# Side-chain replacements in a minibinder against a cupin type-2 domain-containing protein

Target sequence: MKVVEMKSSPEKPNPHNVSVRMLYDTEHAQAVHIELKPGEVLKKHITPVDVFFYVLEGIGIVEIGDEQEEVSRDMLIESPAKVPHRLLNPGEGIFRVLVVKVPRQTEQTRLL

Starting minibinder, 94 residues: MLRLILRLTRKFRRLARRFIGKKHEDPELERARRAIIQAYRFLMKLLDLIDRAAKAGDKANERRFQNNAKRAAEDLIQAARRGRRKAREKARAR

Here is the predicted structure of the unmutated complex.
């Protein structure tokens, strides 16, 4: 049995300058933990594969294409491949999200 | 940087006044209006965070929030222009 602790996983450098940690990485899926502090943004970008977000903690704003929703703990948000998306934390607390890419991304994310 | 952000914020308010001041009957326009209002609230939050960071001597976060606020203000100006243009186009199609 393999157990991964988020706190023991190293933060990855990223163009958004937010907390990003890879928790799972196989040819079938990637799972990434993202934390946004108050005022932080996961900048608008495009991923070449399907993604979904699952909110672990807090309240944030998710933009998918031309749609925008306020989301909170235990909500799942679908983000189709090649559709621009952005996350932001307008609140006073931590916004934490599990990001799952299916399948593993082999092409680079395109920052807009 | 703060002076620039405040100038951009004032420009946004002037450009956006008519578009966001009243609800739209058209669902697409109303979604755009609500998104602009929410983005504006985020900009206001960033301005507050800039002030708090400055008072705390937290120069790294002050700069990061300023950069985020500048981008947010620029995006809001563009969104206001797009919304007004779309509203005019829909009015002509009637």
């Amino acid at each position: 049995m393999k157990v991964v602790e988020m706190k023991s996983s190293p933060e990855k450098p990223n163009p958004h300058n937010v907390s990003v940690r890879m928790l799972y990485d196989t040819e079938h899926a990637q799972a990434v933990h993202i934390e946004l502090k108050p005022g932080e943004v996961l900048k608008k970008h495009i991923t070449p594969v399907d993604v979904f977000f699952y909110v672990l903690e807090g309240i944030g704003i998710v933009e998918i294409g031309d749609e925008q929703e306020e989301v909170s703990r235990d909500m799942l948000i679908e983000s189709p491949a090649k559709v621009p998306h952005r996350l932001l934390n307008p609140g006073e607390g931590i916004f934490r999200v599990l990001v799952v890419k299916v399948p593993r991304q082999t092409e680079q994310t395109r920052l807009l | 940087m703060l002076r620039l952000i405040l100038r951009l914020t004032r420009k946004f308010r002037r450009l956006a006044r008519r578009f966001i001041g009243k609800k739209h009957e058209d669902p697409e326009l109303e979604r755009a209006r609500r998104a602009i209002i929410q983005a504006y609230r985020f900009l206001m939050k960033l301005l507050d965070l800039i002030d708090r960071a400055a008072k705390a001597g937290d120069k790294a976060n002050e700069r990061r929030f300023q950069n985020n606020a500048k981008r947010a203000a620029e995006d809001l100006i563009q969104a206001a222009r797009r919304g007004r243009r779309k509203a005019r186009e829909k009015a002509r199609a009637r």

The site on this cupin type-2 domain-containing protein combined strands and loops. The target's strands contributed Gly39, Glu40, Val41, Ile61, Gln68, Arg86, Leu88 and Asn89, and its loops added Asn17, Pro38, Lys44, Asp66, Pro90, Glu92 and Leu112.

All structures and binding effects were computed, and none was measured. Each trial was compared with the parent, meaning the best design up to that point. The first parent was the starting minibinder, which had no reliable modelled position on the target.

## Trial 1: A35R

Replacing Ala35 in binder helix 2 with arginine gave higher predicted affinity. The binder now took a defined pose, with Arg35 forming a salt bridge to target Glu63. That pairing, impossible for alanine, apparently outweighed the nearby positive charge of target Lys44. A35R was carried forward.

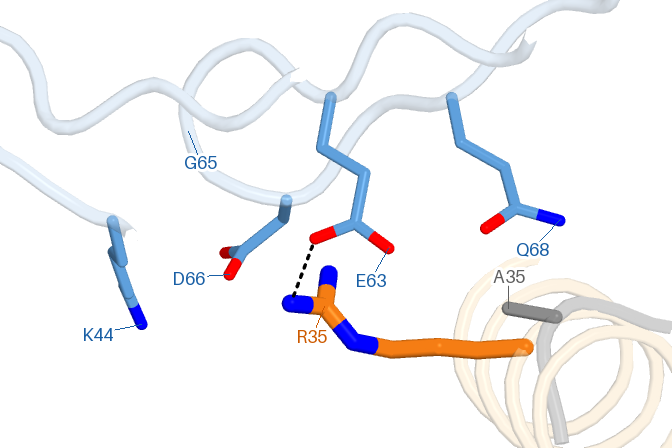
A35R near target Lys44, Glu63 and Asp66, with the old side chain in gray, the new one in orange and target residues in blue. Dashes in these pictures mark polar contacts in a single prediction; a bond that most other predictions lack is treated as absent in the text.

## Trial 2: N68S

With serine in place of Asn68 in binder helix 3, predicted affinity was much lower. The asparagine had hydrogen-bonded to the backbone of target Gly39, and the variant could not be placed reliably. Serine can also form hydrogen bonds, but was probably too short to make this one.

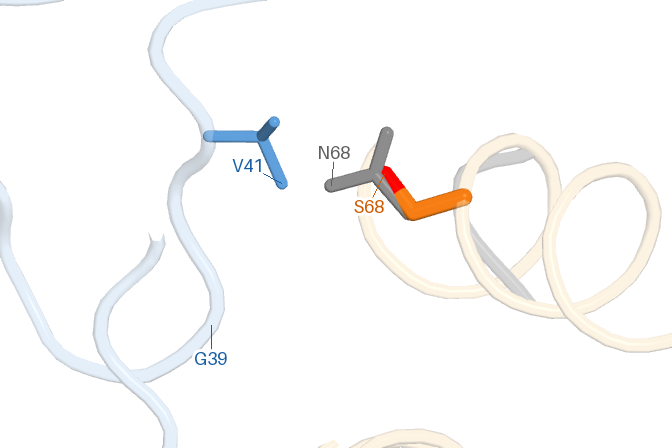
N68S laid onto the parent's pose, beside target Gly39 and Val41.

## Trial 3: K45H

K45H, in helix 2, lowered predicted affinity sharply. Binder Lys45 had rested against target Pro90 while forming a salt bridge with target Glu92. Histidine, shorter and mostly uncharged, probably could not do both jobs, and no dependable complex emerged.

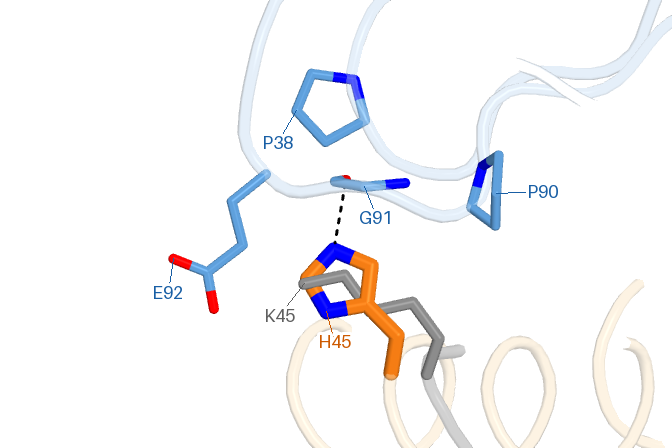
K45H with target Pro38, Pro90, Gly91 and Glu92.

## Trial 4: L46H

Predicted affinity fell far below the parent's when Leu46 in helix 2 became histidine. The leucine had covered target Gly39, and without it the pose became uncertain. Glycine leaves its backbone open to close packing, which a rigid, polar ring may have suited poorly.

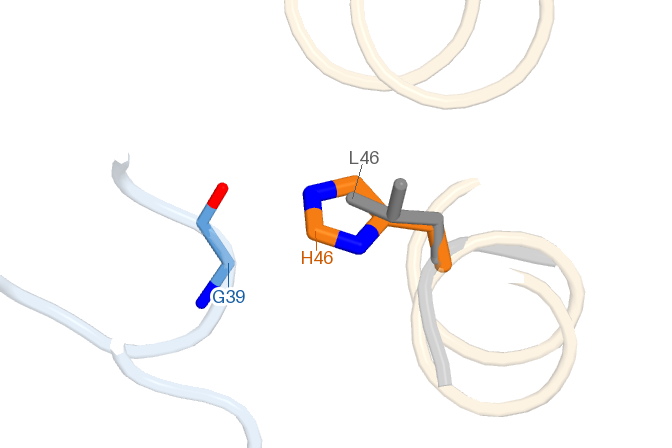
L46H overlaid on the parent's pose, next to target Gly39.

## Trial 5: N68V

Valine in place of binder Asn68 gave much lower predicted affinity. Its side chain could not hydrogen-bond to the backbone of target Gly39, and no clear binding mode remained. Together with the serine result, this suggested a need for both a polar group and sufficient reach.

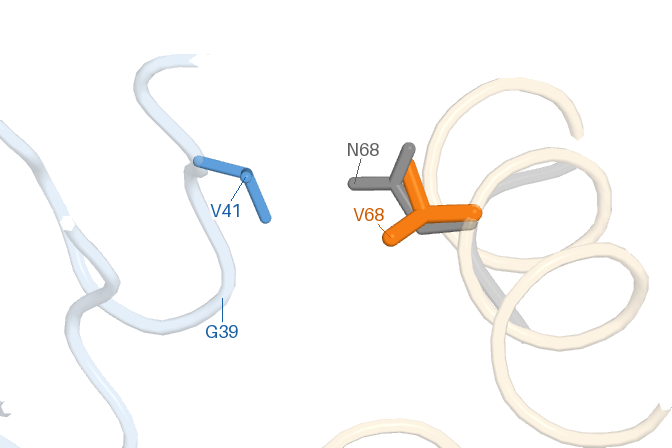
N68V laid onto the parent's pose, with target Gly39 and Val41.

## Trial 6: F42N

The helix 2 replacement F42N left predicted affinity far lower. Binder Phe42 had lain across target Gly39, Val41, Leu88 and Pro90, a largely nonpolar patch. A small polar amide was presumably a poor cover for that surface, and the variant lacked a convincing pose.

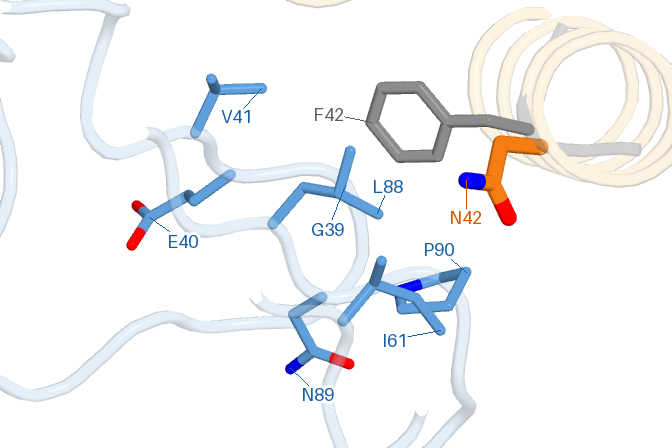
F42N superimposed on the parent's pose, among target Gly39, Val41, Leu88 and Pro90.

## Trial 7: Q38L

Predicted affinity was essentially unchanged when leucine replaced Gln38 in binder helix 2. Both side chains sat against target Ile61 and Gln68, so greater hydrophobicity alone seemed to offer little. The parent kept its glutamine.

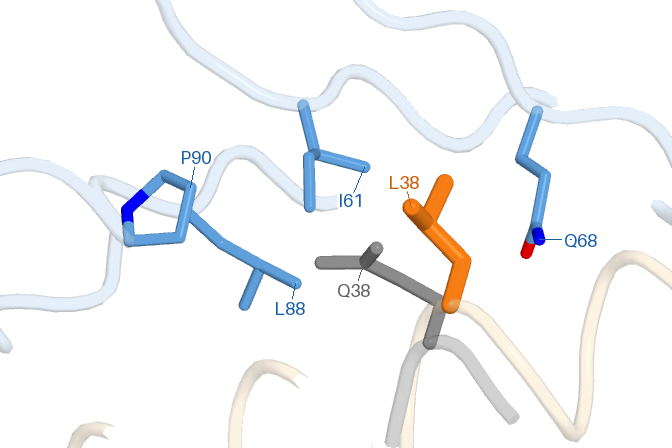
Q38L with target Ile61, Gln68, Leu88 and Pro90.

## Trial 8: L46S

Changing binder Leu46 to serine brought a steep drop in predicted affinity. As with histidine, losing the leucine that lay against target Gly39 left the binder without a trustworthy placement. The similar results from a small and a large polar residue pointed to a need for nonpolar bulk.

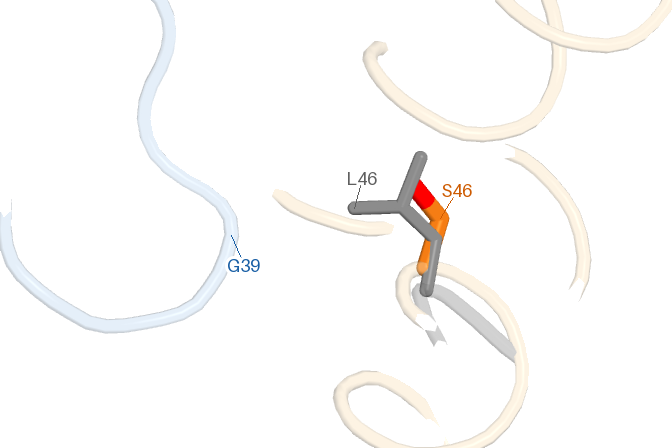
L46S laid onto the parent's pose, beside target Gly39.

## Trial 9: Q38T

Threonine in place of binder Gln38 raised predicted affinity. Thr38 preserved the packing against target Ile61 and Gln68 and added a hydrogen bond to the latter. Neither glutamine nor leucine had made that bond, so it plausibly explained the gain. Q38T joined A35R in the parent.

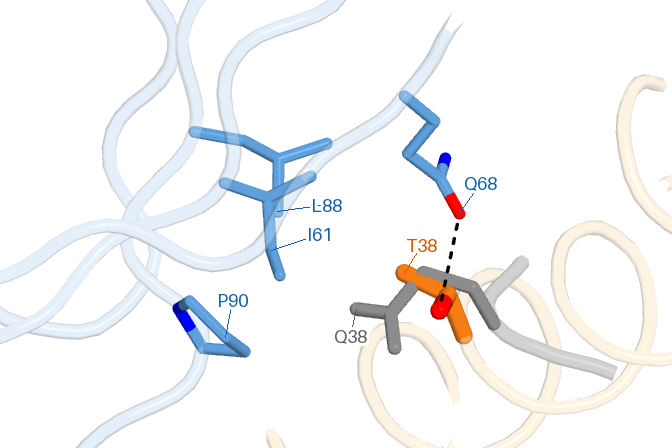
Q38T with target Ile61, Gln68, Leu88 and Pro90.

## Trial 10: R34K

R34K, in helix 2, left predicted affinity about level. Binder Arg34 had only grazed target Gln68, and lysine made no persistent contact with the target. The position appeared peripheral, and this charge-preserving replacement was not kept.

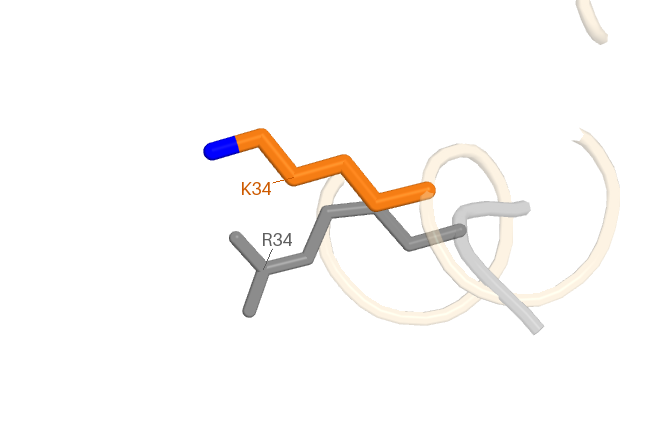
R34K, with no target residue near enough to be drawn.

## Trial 11: F42Q

Predicted affinity was much lower with glutamine replacing binder Phe42. In this parent the ring contacted target Gly39, Val41, Leu88, Asn89 and Pro90. Glutamine is longer than asparagine but likewise yielded no reliable pose, suggesting that extra reach could not substitute for a broad nonpolar face.

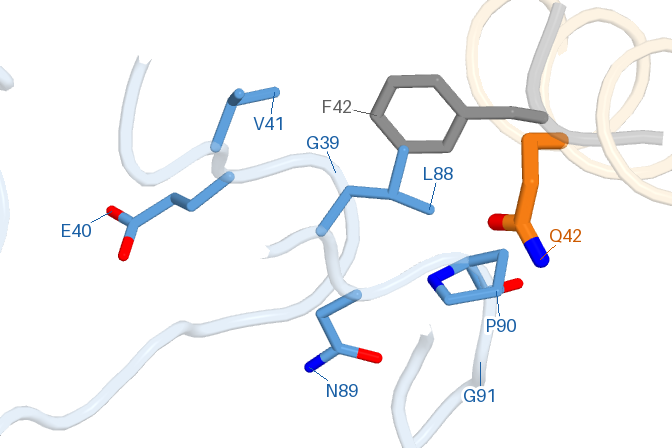
F42Q overlaid on the parent's pose, near target Gly39, Val41, Leu88, Asn89 and Pro90.

## Trial 12: R35T

Exchanging binder Arg35 for threonine lowered predicted affinity greatly. The replacement removed the salt bridge to target Glu63, and the binder's placement became doubtful, as it had been with alanine. A long, positively charged side chain seemed important here.

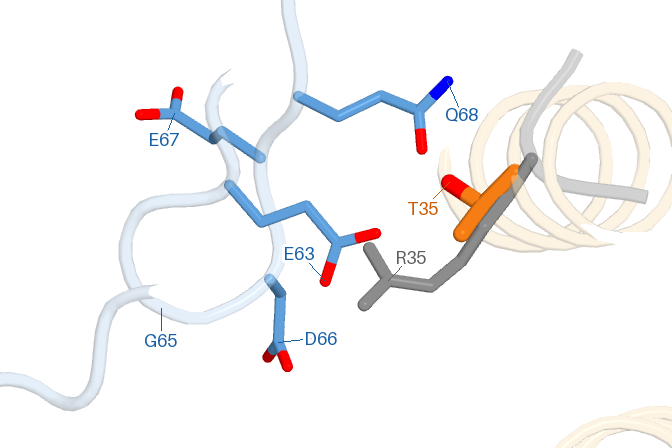
R35T with target Glu63, Asp66 and Gln68.

## Trial 13: A39L

The helix 2 variant A39L had higher predicted affinity than its parent. Binder Ala39 had made no lasting target contact, whereas leucine just reached target Arg86 and Leu88. Elsewhere, binder Asn68 gained packing against target Val41, binder Arg71 came near the like-charged target Arg86, and binder Leu49 lost contact with target Pro38. The benefit may have come from filling a gap or from these mixed shifts in fit. A39L was retained.

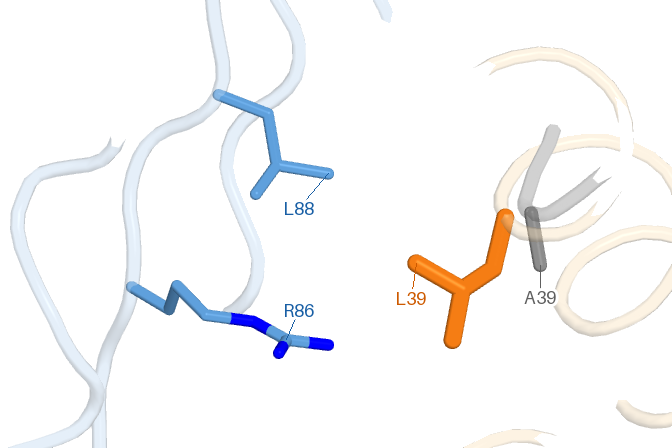
A39L beside target Arg86 and Leu88.

## Trial 14: F42L

With leucine replacing binder Phe42, predicted affinity came out far lower. Leucine supported a defined pose and still met target Gly39 and Pro90, but no longer Val41, Leu88 or Asn89. The salt bridge from binder Arg52 to target Glu92 also disappeared, as did the packing of binder Phe65 and Asn68 against target Gly39 and Val41, respectively. Hydrophobicity without the ring's breadth appeared insufficient.

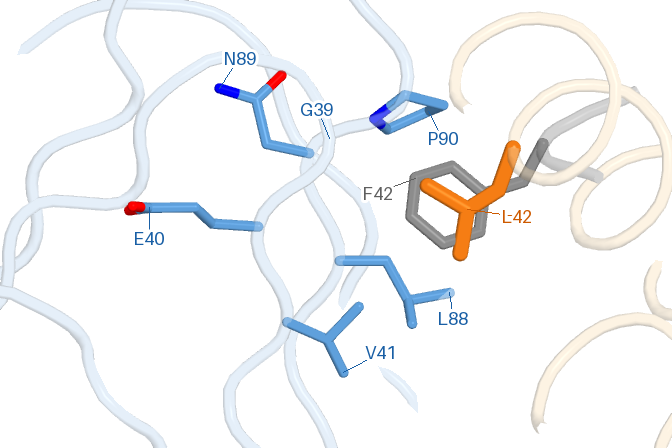
F42L among target Gly39, Val41, Leu88, Asn89 and Pro90.

## Trial 15: F65L

Predicted affinity rose when Phe65 in binder helix 3 became leucine. Both residues lay against target Gly39. Binder Leu49 regained its contact with target Pro38, while binder Arg64 lost its hydrogen bond to the target's Asn17 backbone and its packing against Glu40. The smaller side chain may have let the helices settle differently, though the contacts did not clearly explain the gain. F65L passed into the parent.

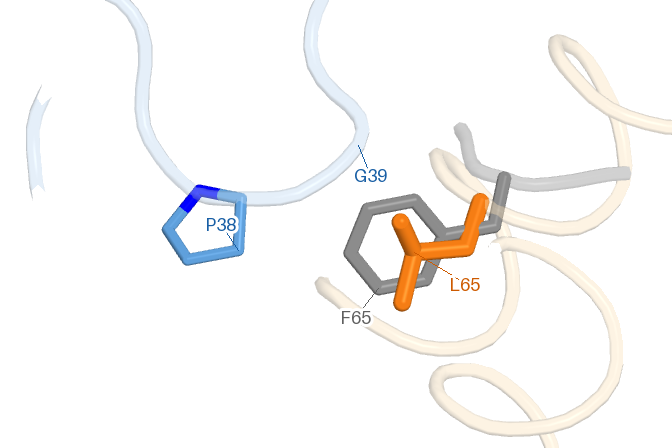
F65L next to target Pro38 and Gly39.

## Trial 16: F42T

F42T resulted in much lower predicted affinity. The small, branched threonine probably could not span the target patch around Val41, Leu88 and Pro90 as the ring had, and the complex was no longer well defined. Binder Phe42 stayed.

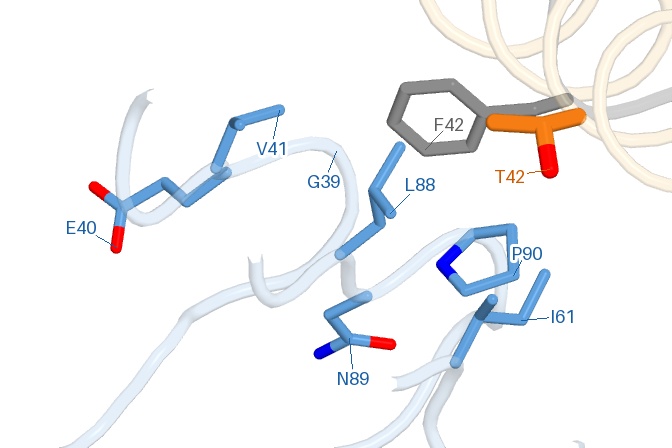
F42T laid onto the parent's pose, with target Gly39, Val41, Leu88 and Pro90.

## Trial 17: R64K

Lysine in place of Arg64 in binder helix 3 gave higher predicted affinity. The parent's arginine had only brushed target Glu40. Lys64 formed a salt bridge with it, hydrogen-bonded to the backbone of target Asn17 and packed against both residues. Because the charge was unchanged, the gain probably reflected a better fit of lysine's compact tip. R64K was kept.

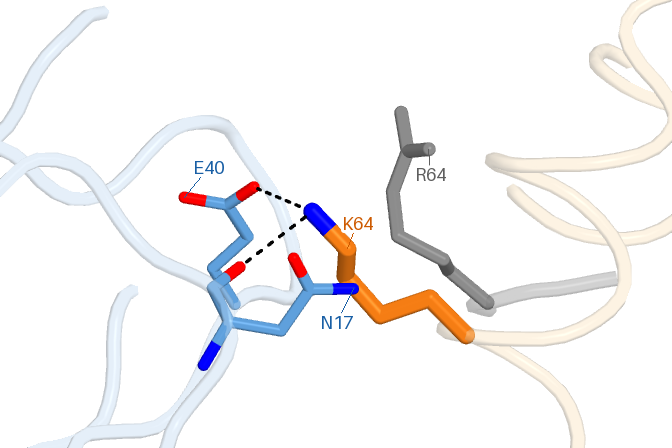
R64K with target Asn17 and Glu40.

## A35R/Q38T/A39L/R64K/F65L

The best design combined these replacements. It had far higher predicted affinity than the start and a confidently modelled interface.

Final sequence: MLRLILRLTRKFRRLARRFIGKKHEDPELERARRRIITLYRFLMKLLDLIDRAAKAGDKANERKLQNNAKRAAEDLIQAARRGRRKAREKARAR

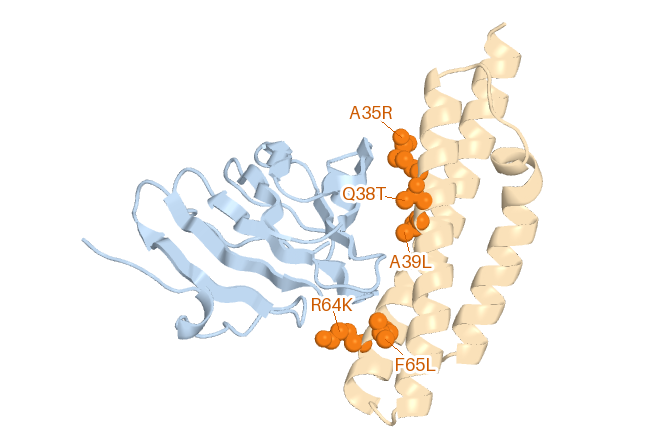
The whole final complex, with the target in pale blue, the binder in pale orange and side chains differing from the start as orange spheres.

## What the predictions favored

On binder helix 2, the predictions favored a broad aromatic side chain, Phe42, over target Gly39, Val41, Leu88, Asn89 and Pro90. They also favored nonpolar Leu46 against target Gly39, and the long, positive Lys45 reaching target Pro90 and Glu92. Binder Thr38 suited target Ile61 and Gln68 by combining packing with a hydrogen bond, and leucine was preferred to alanine at binder position 39. Arginine was the best residue tried at position 35, although its partners changed: it first paired with target Glu63, but in the final model it bonded to the target's Asp66 backbone and lay against Asp66 and Gln68.

On binder helix 3, the preferred residues were Asn68, whose amide reached the backbone of target Gly39, Leu65 beside that same glycine, and Lys64 at target Asn17 and Glu40. Salt bridges from binder Arg52 to target Glu92 and from binder Asp75 to target Arg86 were also present, but were not tested directly.

The predictions argued against smaller or polar residues at binder position 42, polar ones at 46, short or uncharged ones at 35 and 45, and loss of the amide at 68.